# Side-chain changes in a minibinder against a profilin-2-like protein

An arginine on a loop stands beside a patch of hydrophobic strand residues in the target, a profilin-2-like protein from Sparidae. A helical, 72-residue minibinder was modelled against this surface. Binding was never measured: all structures and outcomes here came from computational prediction.

Target sequence: MSWDQWTTNMLENKEVAEAAICGKEGGIWSASDMFKGITPDEIKALYAGTEGPGNGSIVNLAGIKAMVLKTEESNGNKVITLVTMKNTVMSESSPLVIGFFKTGLVIGLGKPGFRSVGVTVESTTSQLKNRGL

Starting binder: GPAAPAAAAARDWAELERKFMRRMKKRRGRFSPRQRRILIRLFRQLKDDNDDENNLDDVEDLMDKMIEYVAD

Initially, binder helix 3 laid Leu62, Met66, Tyr69 and Val70 across the target's Met67, Leu69, Val83 and Met85. Salt bridges flanked this patch, joining binder Asp58 to target Lys86 and binder Asp72 to target Arg115. Helix 2 reached the target's Asn55 and Gly56. Each candidate changed the working design, meaning the best binder so far.

## 1. Asp72 to Gln

Asp72 to Gln was predicted to make the binder a looser partner. The change removed the terminal side chain's salt bridge to target Arg115, a plausible cause, and the binder could no longer be placed reliably.

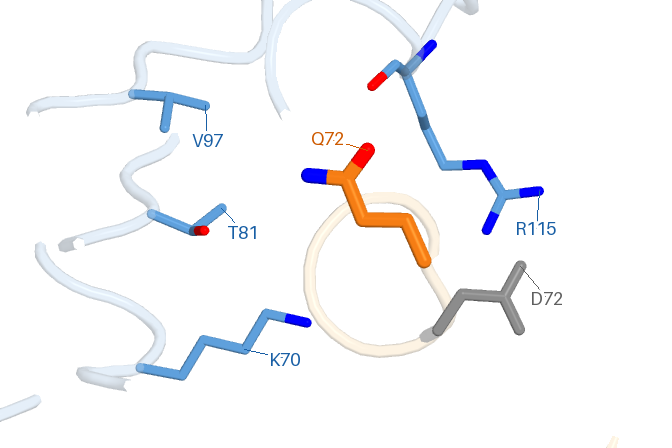
Asp72 to Gln overlaid on the earlier pose, with the old side chain gray, the new one orange, and target residues including Lys70 and Arg115 blue. Throughout, dashed lines are the polar contacts of just the one model drawn; the description keeps to bonds found in a majority of the models.

## 2. Gln35 to Tyr, Ile38 to Thr, Asp61 to Ser, Tyr69 to Asn

In this variant, the modelled interaction was weakened. Binder Tyr69 had spanned target Leu69, Val83 and Pro95, a surface asparagine is probably too small and polar to cover. Binder Asp61 had hydrogen-bonded to target Ser93. With no dependable structure, blame could not be divided.

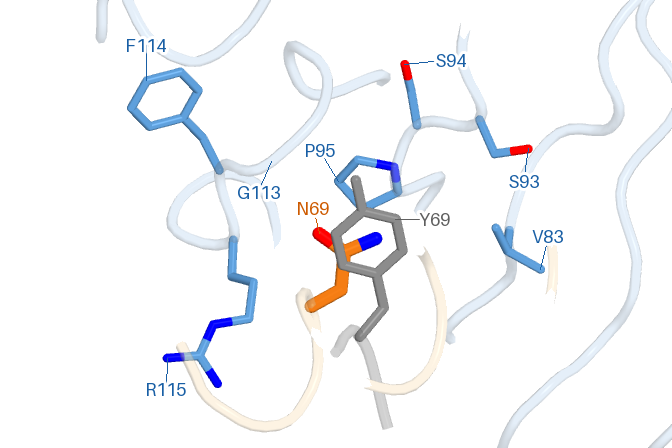
Tyr69 to Asn overlaid on the earlier pose, near target Val83, Pro95 and Arg115.

## 3. Tyr69 to Leu

Tyr69 to Leu was expected to lower affinity. Leucine kept the hydrophobic character but lacked the ring's reach and the hydroxyl available to bond with the backbone of target Gly113. Its own contacts were uncertain.

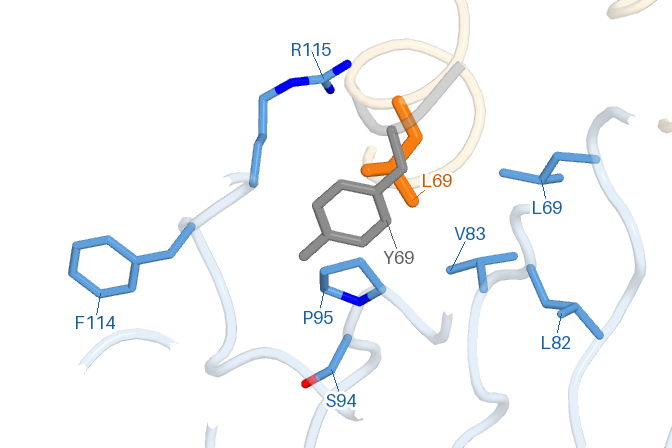
Tyr69 to Leu among target Leu69, Val83 and Pro95.

## 4. Asp57 to Gln, Asp61 to Phe, Leu62 to Arg, Ala71 to Leu

These helix 3 changes gave a looser predicted partner. No clear binding arrangement emerged. Arginine may have been unwelcome where binder Leu62 had met target Val83 and Met85, and phenylalanine could not reproduce binder Asp61's hydrogen bonds to target Ser93.

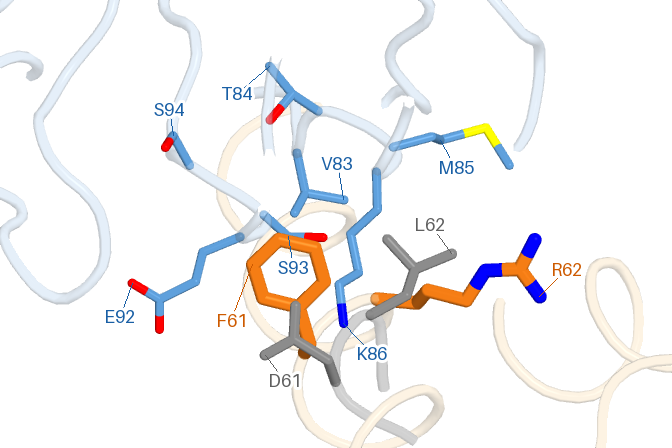
Leu62 to Arg and Asp61 to Phe overlaid on the earlier pose, near target Val83, Met85 and Lys86.

## 5. Lys65 to Leu

In the Lys65 to Leu variant, the computed interaction was weakened. The lysine, on helix 3, had rested against target Ser93. The new complex was too uncertain to explain the loss.

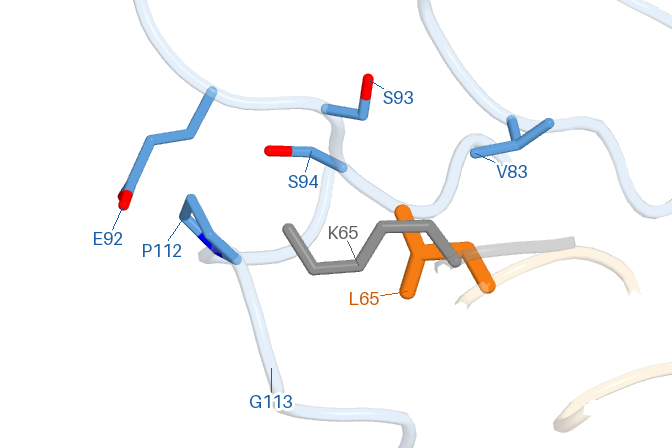
Lys65 to Leu beside target Val83 and Ser93.

## 6. Arg30 to Val, Arg41 to Gln, Lys65 to Gln, Glu68 to Asp

Together, these changes were expected to lower affinity. Removing binder Arg30 might have eased repulsion from target Arg115, but binder Lys65, which contacted target Ser93, was replaced too. The binder's position was unresolved, as was the cause.

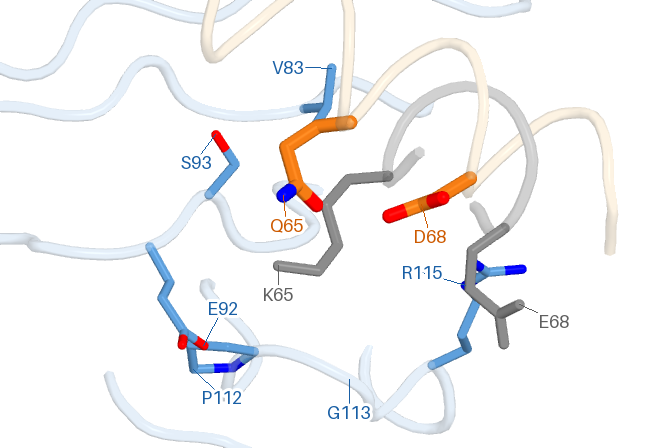
Lys65 to Gln and Glu68 to Asp near target Ser93 and Arg115.

## 7. Arg41 to His, Gln45 to Lys, Leu62 to Thr, Asp72 to Gln

This set was predicted to make a tighter partner and became the working design. On helix 2, His41 hydrogen-bonded to the backbone of target Asn55, a residue arginine had only grazed, while Lys45 stayed against target Gly56. Binder Thr62 kept contact with target Val83 and added a hydrogen bond to target Ser93, a mixed setting suited to threonine's methyl and hydroxyl.

Binder Asp49 also gained contact with target Ile58 and a salt bridge to target Lys65. The gains apparently outweighed losing binder Asp72's salt bridge and binder Asp61's bond to the target Ser93 backbone, though no single change could be credited.

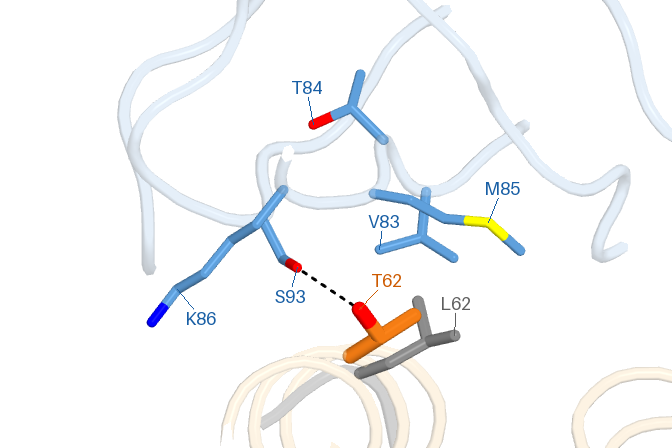
Leu62 to Thr beside target Val83, Met85 and Ser93.

## 8. Leu46 to Asn, Tyr69 to His

With this pair, the modelled interaction was greatly weakened. Binder Leu46 had touched target Met67, and binder Tyr69 target Leu69. Both replacements were more polar and probably matched those hydrophobic neighbours poorly, but no trustworthy structure was obtained.

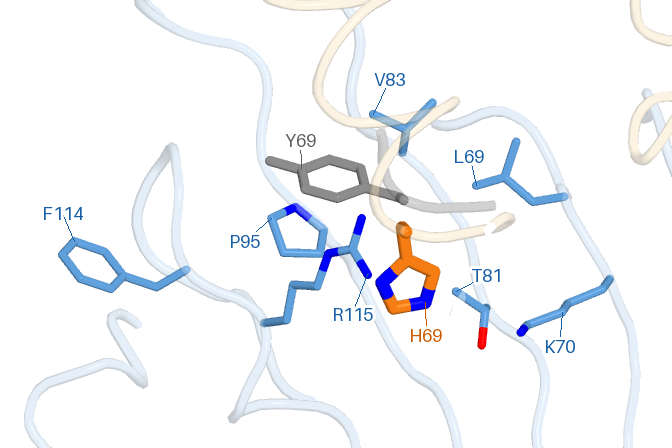
Tyr69 to His near target Leu69, Val83 and Pro95.

## 9. Leu46 to Ile, Asp61 to Gln

These changes were expected to lower affinity sharply. Neutral glutamine could not keep binder Asp61's salt bridge to target Lys86, and isoleucine's branching may have fitted target Met67 less well. The binding geometry remained undetermined.

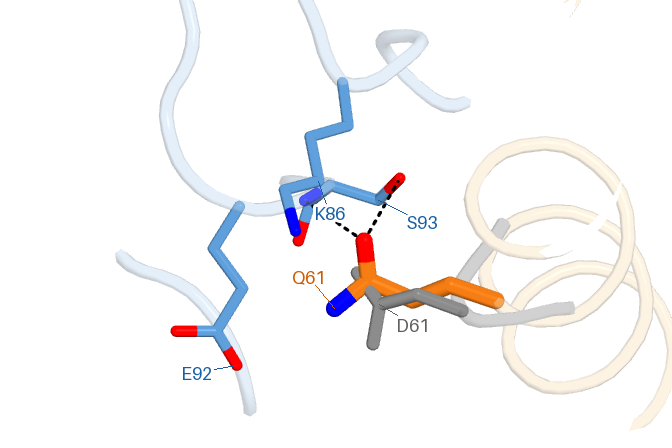
Asp61 to Gln near target Lys86, Glu92 and Ser93.

## 10. Lys45 to Glu, Leu46 to Asn, Asp58 to Gly, Tyr69 to Phe

This combination made a much looser predicted partner, with no settled placement. Glycine removed binder Asp58's salt bridge to target Lys86 and may have destabilized helix 3, while asparagine replaced a hydrophobic neighbour of target Met67. None of the changes was isolated.

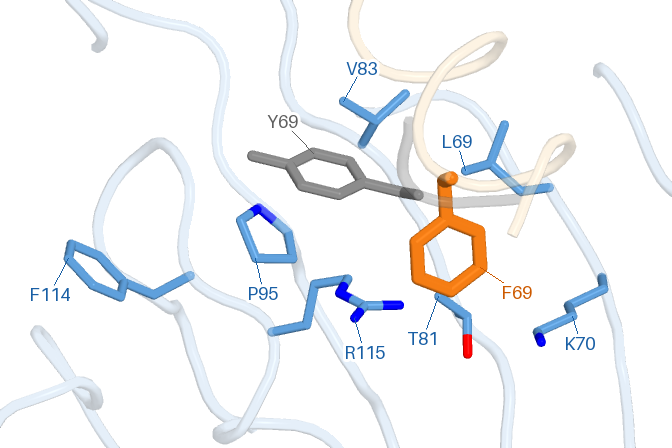
Tyr69 to Phe near target Leu69, Val83 and Pro95.

## 11. Lys45 to Gln, Asp61 to Glu

In this variant, the computed interaction was severely weakened. Binder Lys45 had lain against target Gly56, and binder Asp61 had paired with target Lys86. Those contacts did not explain so large a drop, and new ones could not be assigned.

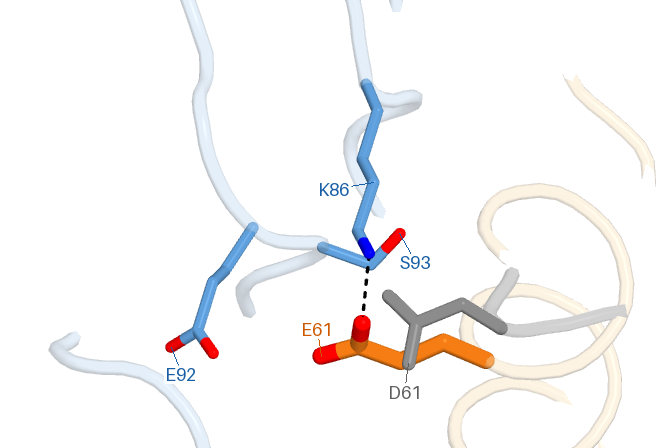
Asp61 to Glu near target Lys86, Glu92 and Ser93.

## 12. Asp48 to Glu

Asp48 to Glu was expected to raise affinity and was carried forward. Neither residue contacted the target consistently, but nearby binder Leu46 now reached target Met85. The benefit was presumably indirect, perhaps because glutamate favors a helix more than aspartate does.

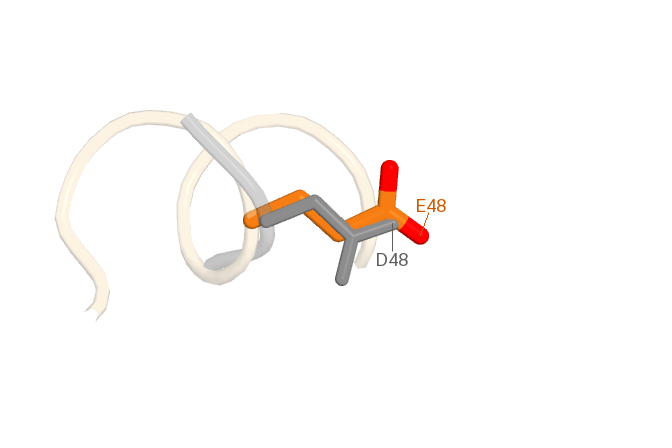
Asp48 to Glu, with no target residue near enough to draw.

## 13. Leu42 to Met, Lys45 to Arg, Lys65 to Leu, Ala71 to Glu

These changes were predicted to make a far looser partner. They altered contacts on both interface helices: binder Leu42 with target Asn55 and Leu69, binder Lys45 with target Gly56 and Met67, and binder Lys65 with target Ser93. The resulting model was too doubtful to locate the damage.

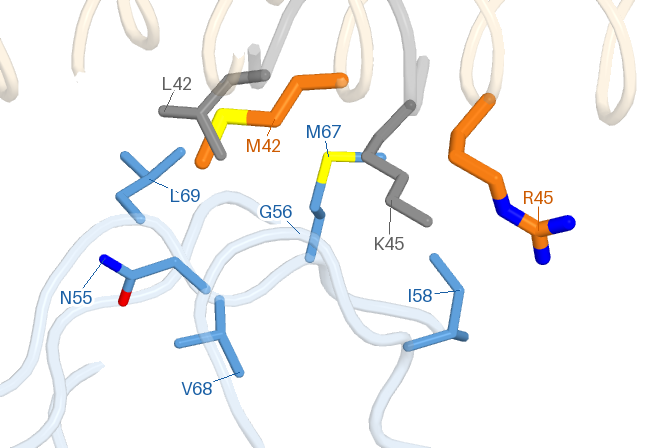
Leu42 to Met and Lys45 to Arg near target Asn55, Gly56, Met67 and Leu69.

## 14. Asp58 to Ser

In the Asp58 to Ser variant, the modelled interaction was weakened. Serine hydrogen-bonded to the backbone of target Lys86, but that lysine lost its salt bridges to both binder positions 58 and 61. New contacts elsewhere apparently could not replace the charge pairing.

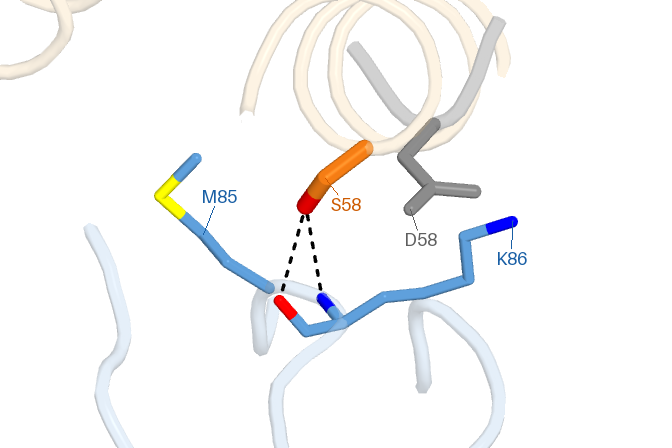
Asp58 to Ser beside target Met85 and Lys86.

## 15. Asp61 to Glu

Asp61 to Glu was expected to leave affinity about intact and was not adopted. Either acid paired with target Lys86 while lying near the like-charged target Glu92. This cast suspicion on Lys45 to Gln in candidate 11, although the working design had since changed.

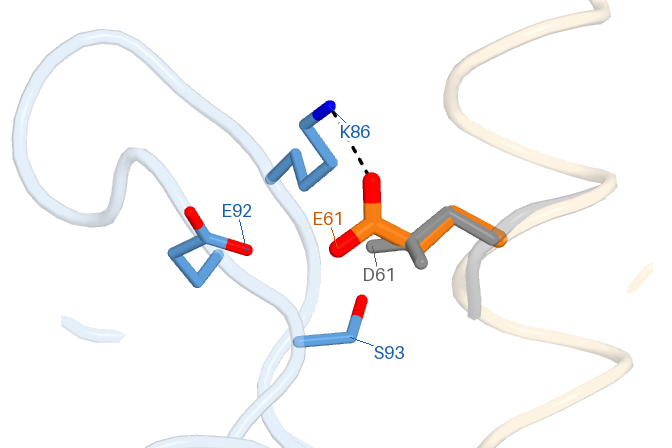
Asp61 to Glu beside target Lys86, Glu92 and Ser93.

## 16. Lys65 to Leu

Introduced into this working design, Lys65 to Leu gave a much looser predicted partner. Leucine touched target Val83 as well as Ser93, but binder Tyr69 lost its contact with target Ser94 and its hydrogen bond to target Gly113. Binder Leu46 also left target Met85. The leucine may have crowded the tyrosine, one helical turn away.

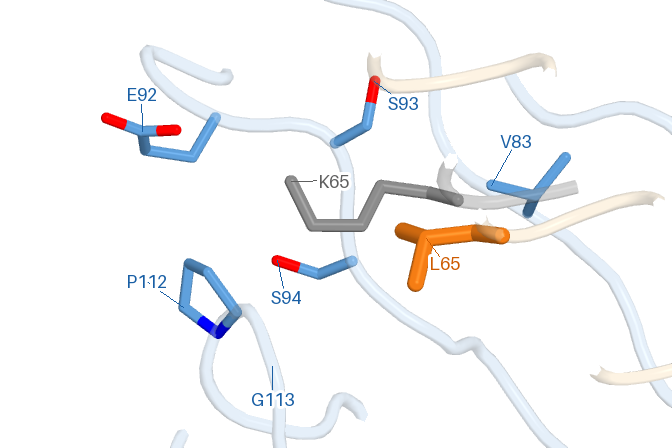
Lys65 to Leu near target Val83, Ser93, Ser94 and Gly113.

## 17. Lys65 to Gln, Gln72 to Arg

With this pair, the computed interaction was weakened. Binder Gln65 added a hydrogen bond to the target Gly113 backbone. However, binder residue 72 traded a backbone hydrogen bond with target Lys70 for contact with target Arg115, possibly an unfavorable meeting of positive charges. Binder Leu46 again lost target Met85.

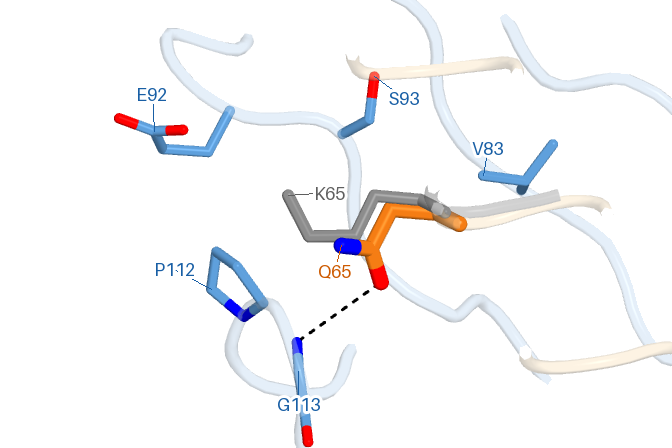
Lys65 to Gln near target Ser93 and Gly113.

## 18. Lys65 to Leu, Tyr69 to Leu

The paired leucines were expected to raise affinity, and both were kept. Binder Leu65 spread beyond target Ser93 to Val83, Ser94 and Arg115. Binder Leu69 gave up the tyrosine's hydrogen bonds but still covered target Leu69, Val83 and Pro95, and its backbone bonded to target Lys70. Binder Glu68 gained contact with target Arg115.

Each leucine had been unfavorable alone, though Tyr69 to Leu was tested singly only in the starting binder. Removing the bulky ring probably let binder Leu65 occupy surface that the tyrosine had covered.

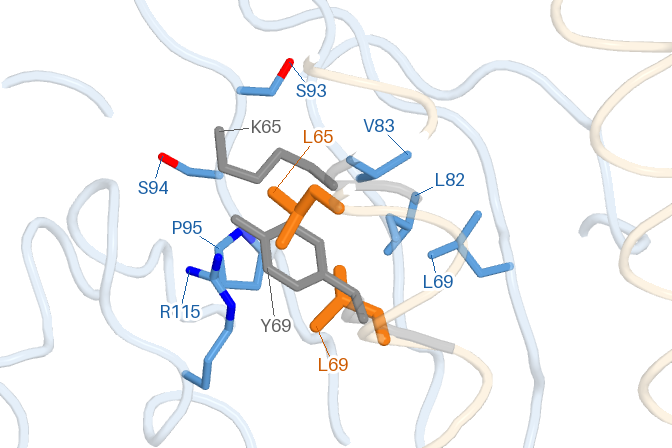
Tyr69 to Leu and Lys65 to Leu against target Leu69, Val83, Ser94 and Arg115.

## The resulting design

Candidate 18 was the best overall, with a confidently modelled interface and far better predicted binding than the start. It carried Arg41 to His, Gln45 to Lys, Asp48 to Glu, Leu62 to Thr, Lys65 to Leu, Tyr69 to Leu and Asp72 to Gln.

Final binder: GPAAPAAAAARDWAELERKFMRRMKKRRGRFSPRQRRILIHLFRKLKEDNDDENNLDDVEDTMDLMIELVAQ

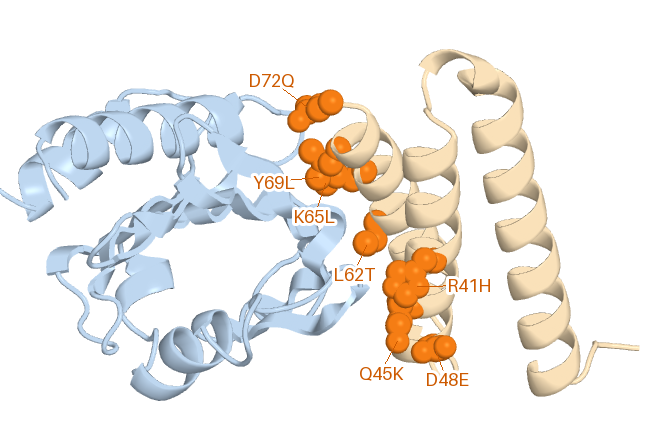
The whole final complex, with the target pale blue, the binder pale orange, and side chains that differ from the start as orange spheres.

## What this target wants from a binder

The predictions favored hydrophobic side chains at binder positions 42, 46, 65, 66, 69 and 70, covering the target's Met67, Leu69, Val83, Met85 and Pro95. Binder positions 65 and 69 behaved as a unit, with two leucines preferred over lysine and tyrosine.

Around that core, the predictions favored acids facing the target's positive charges: binder Asp58 and either acid at 61 for target Lys86, binder Asp49 for target Lys65, and binder Glu68 for target Arg115. Binder His41 and Thr62 supplied hydrogen bonds to the target's loops, and binder Glu48 helped without steady contact.

The models argued against removing the acids beside target Lys86 and against installing only one of the paired leucines. Polar residues at binder positions 46 and 69, and arginine at 62 or 72, also looked best avoided, although they were tried only alongside other changes.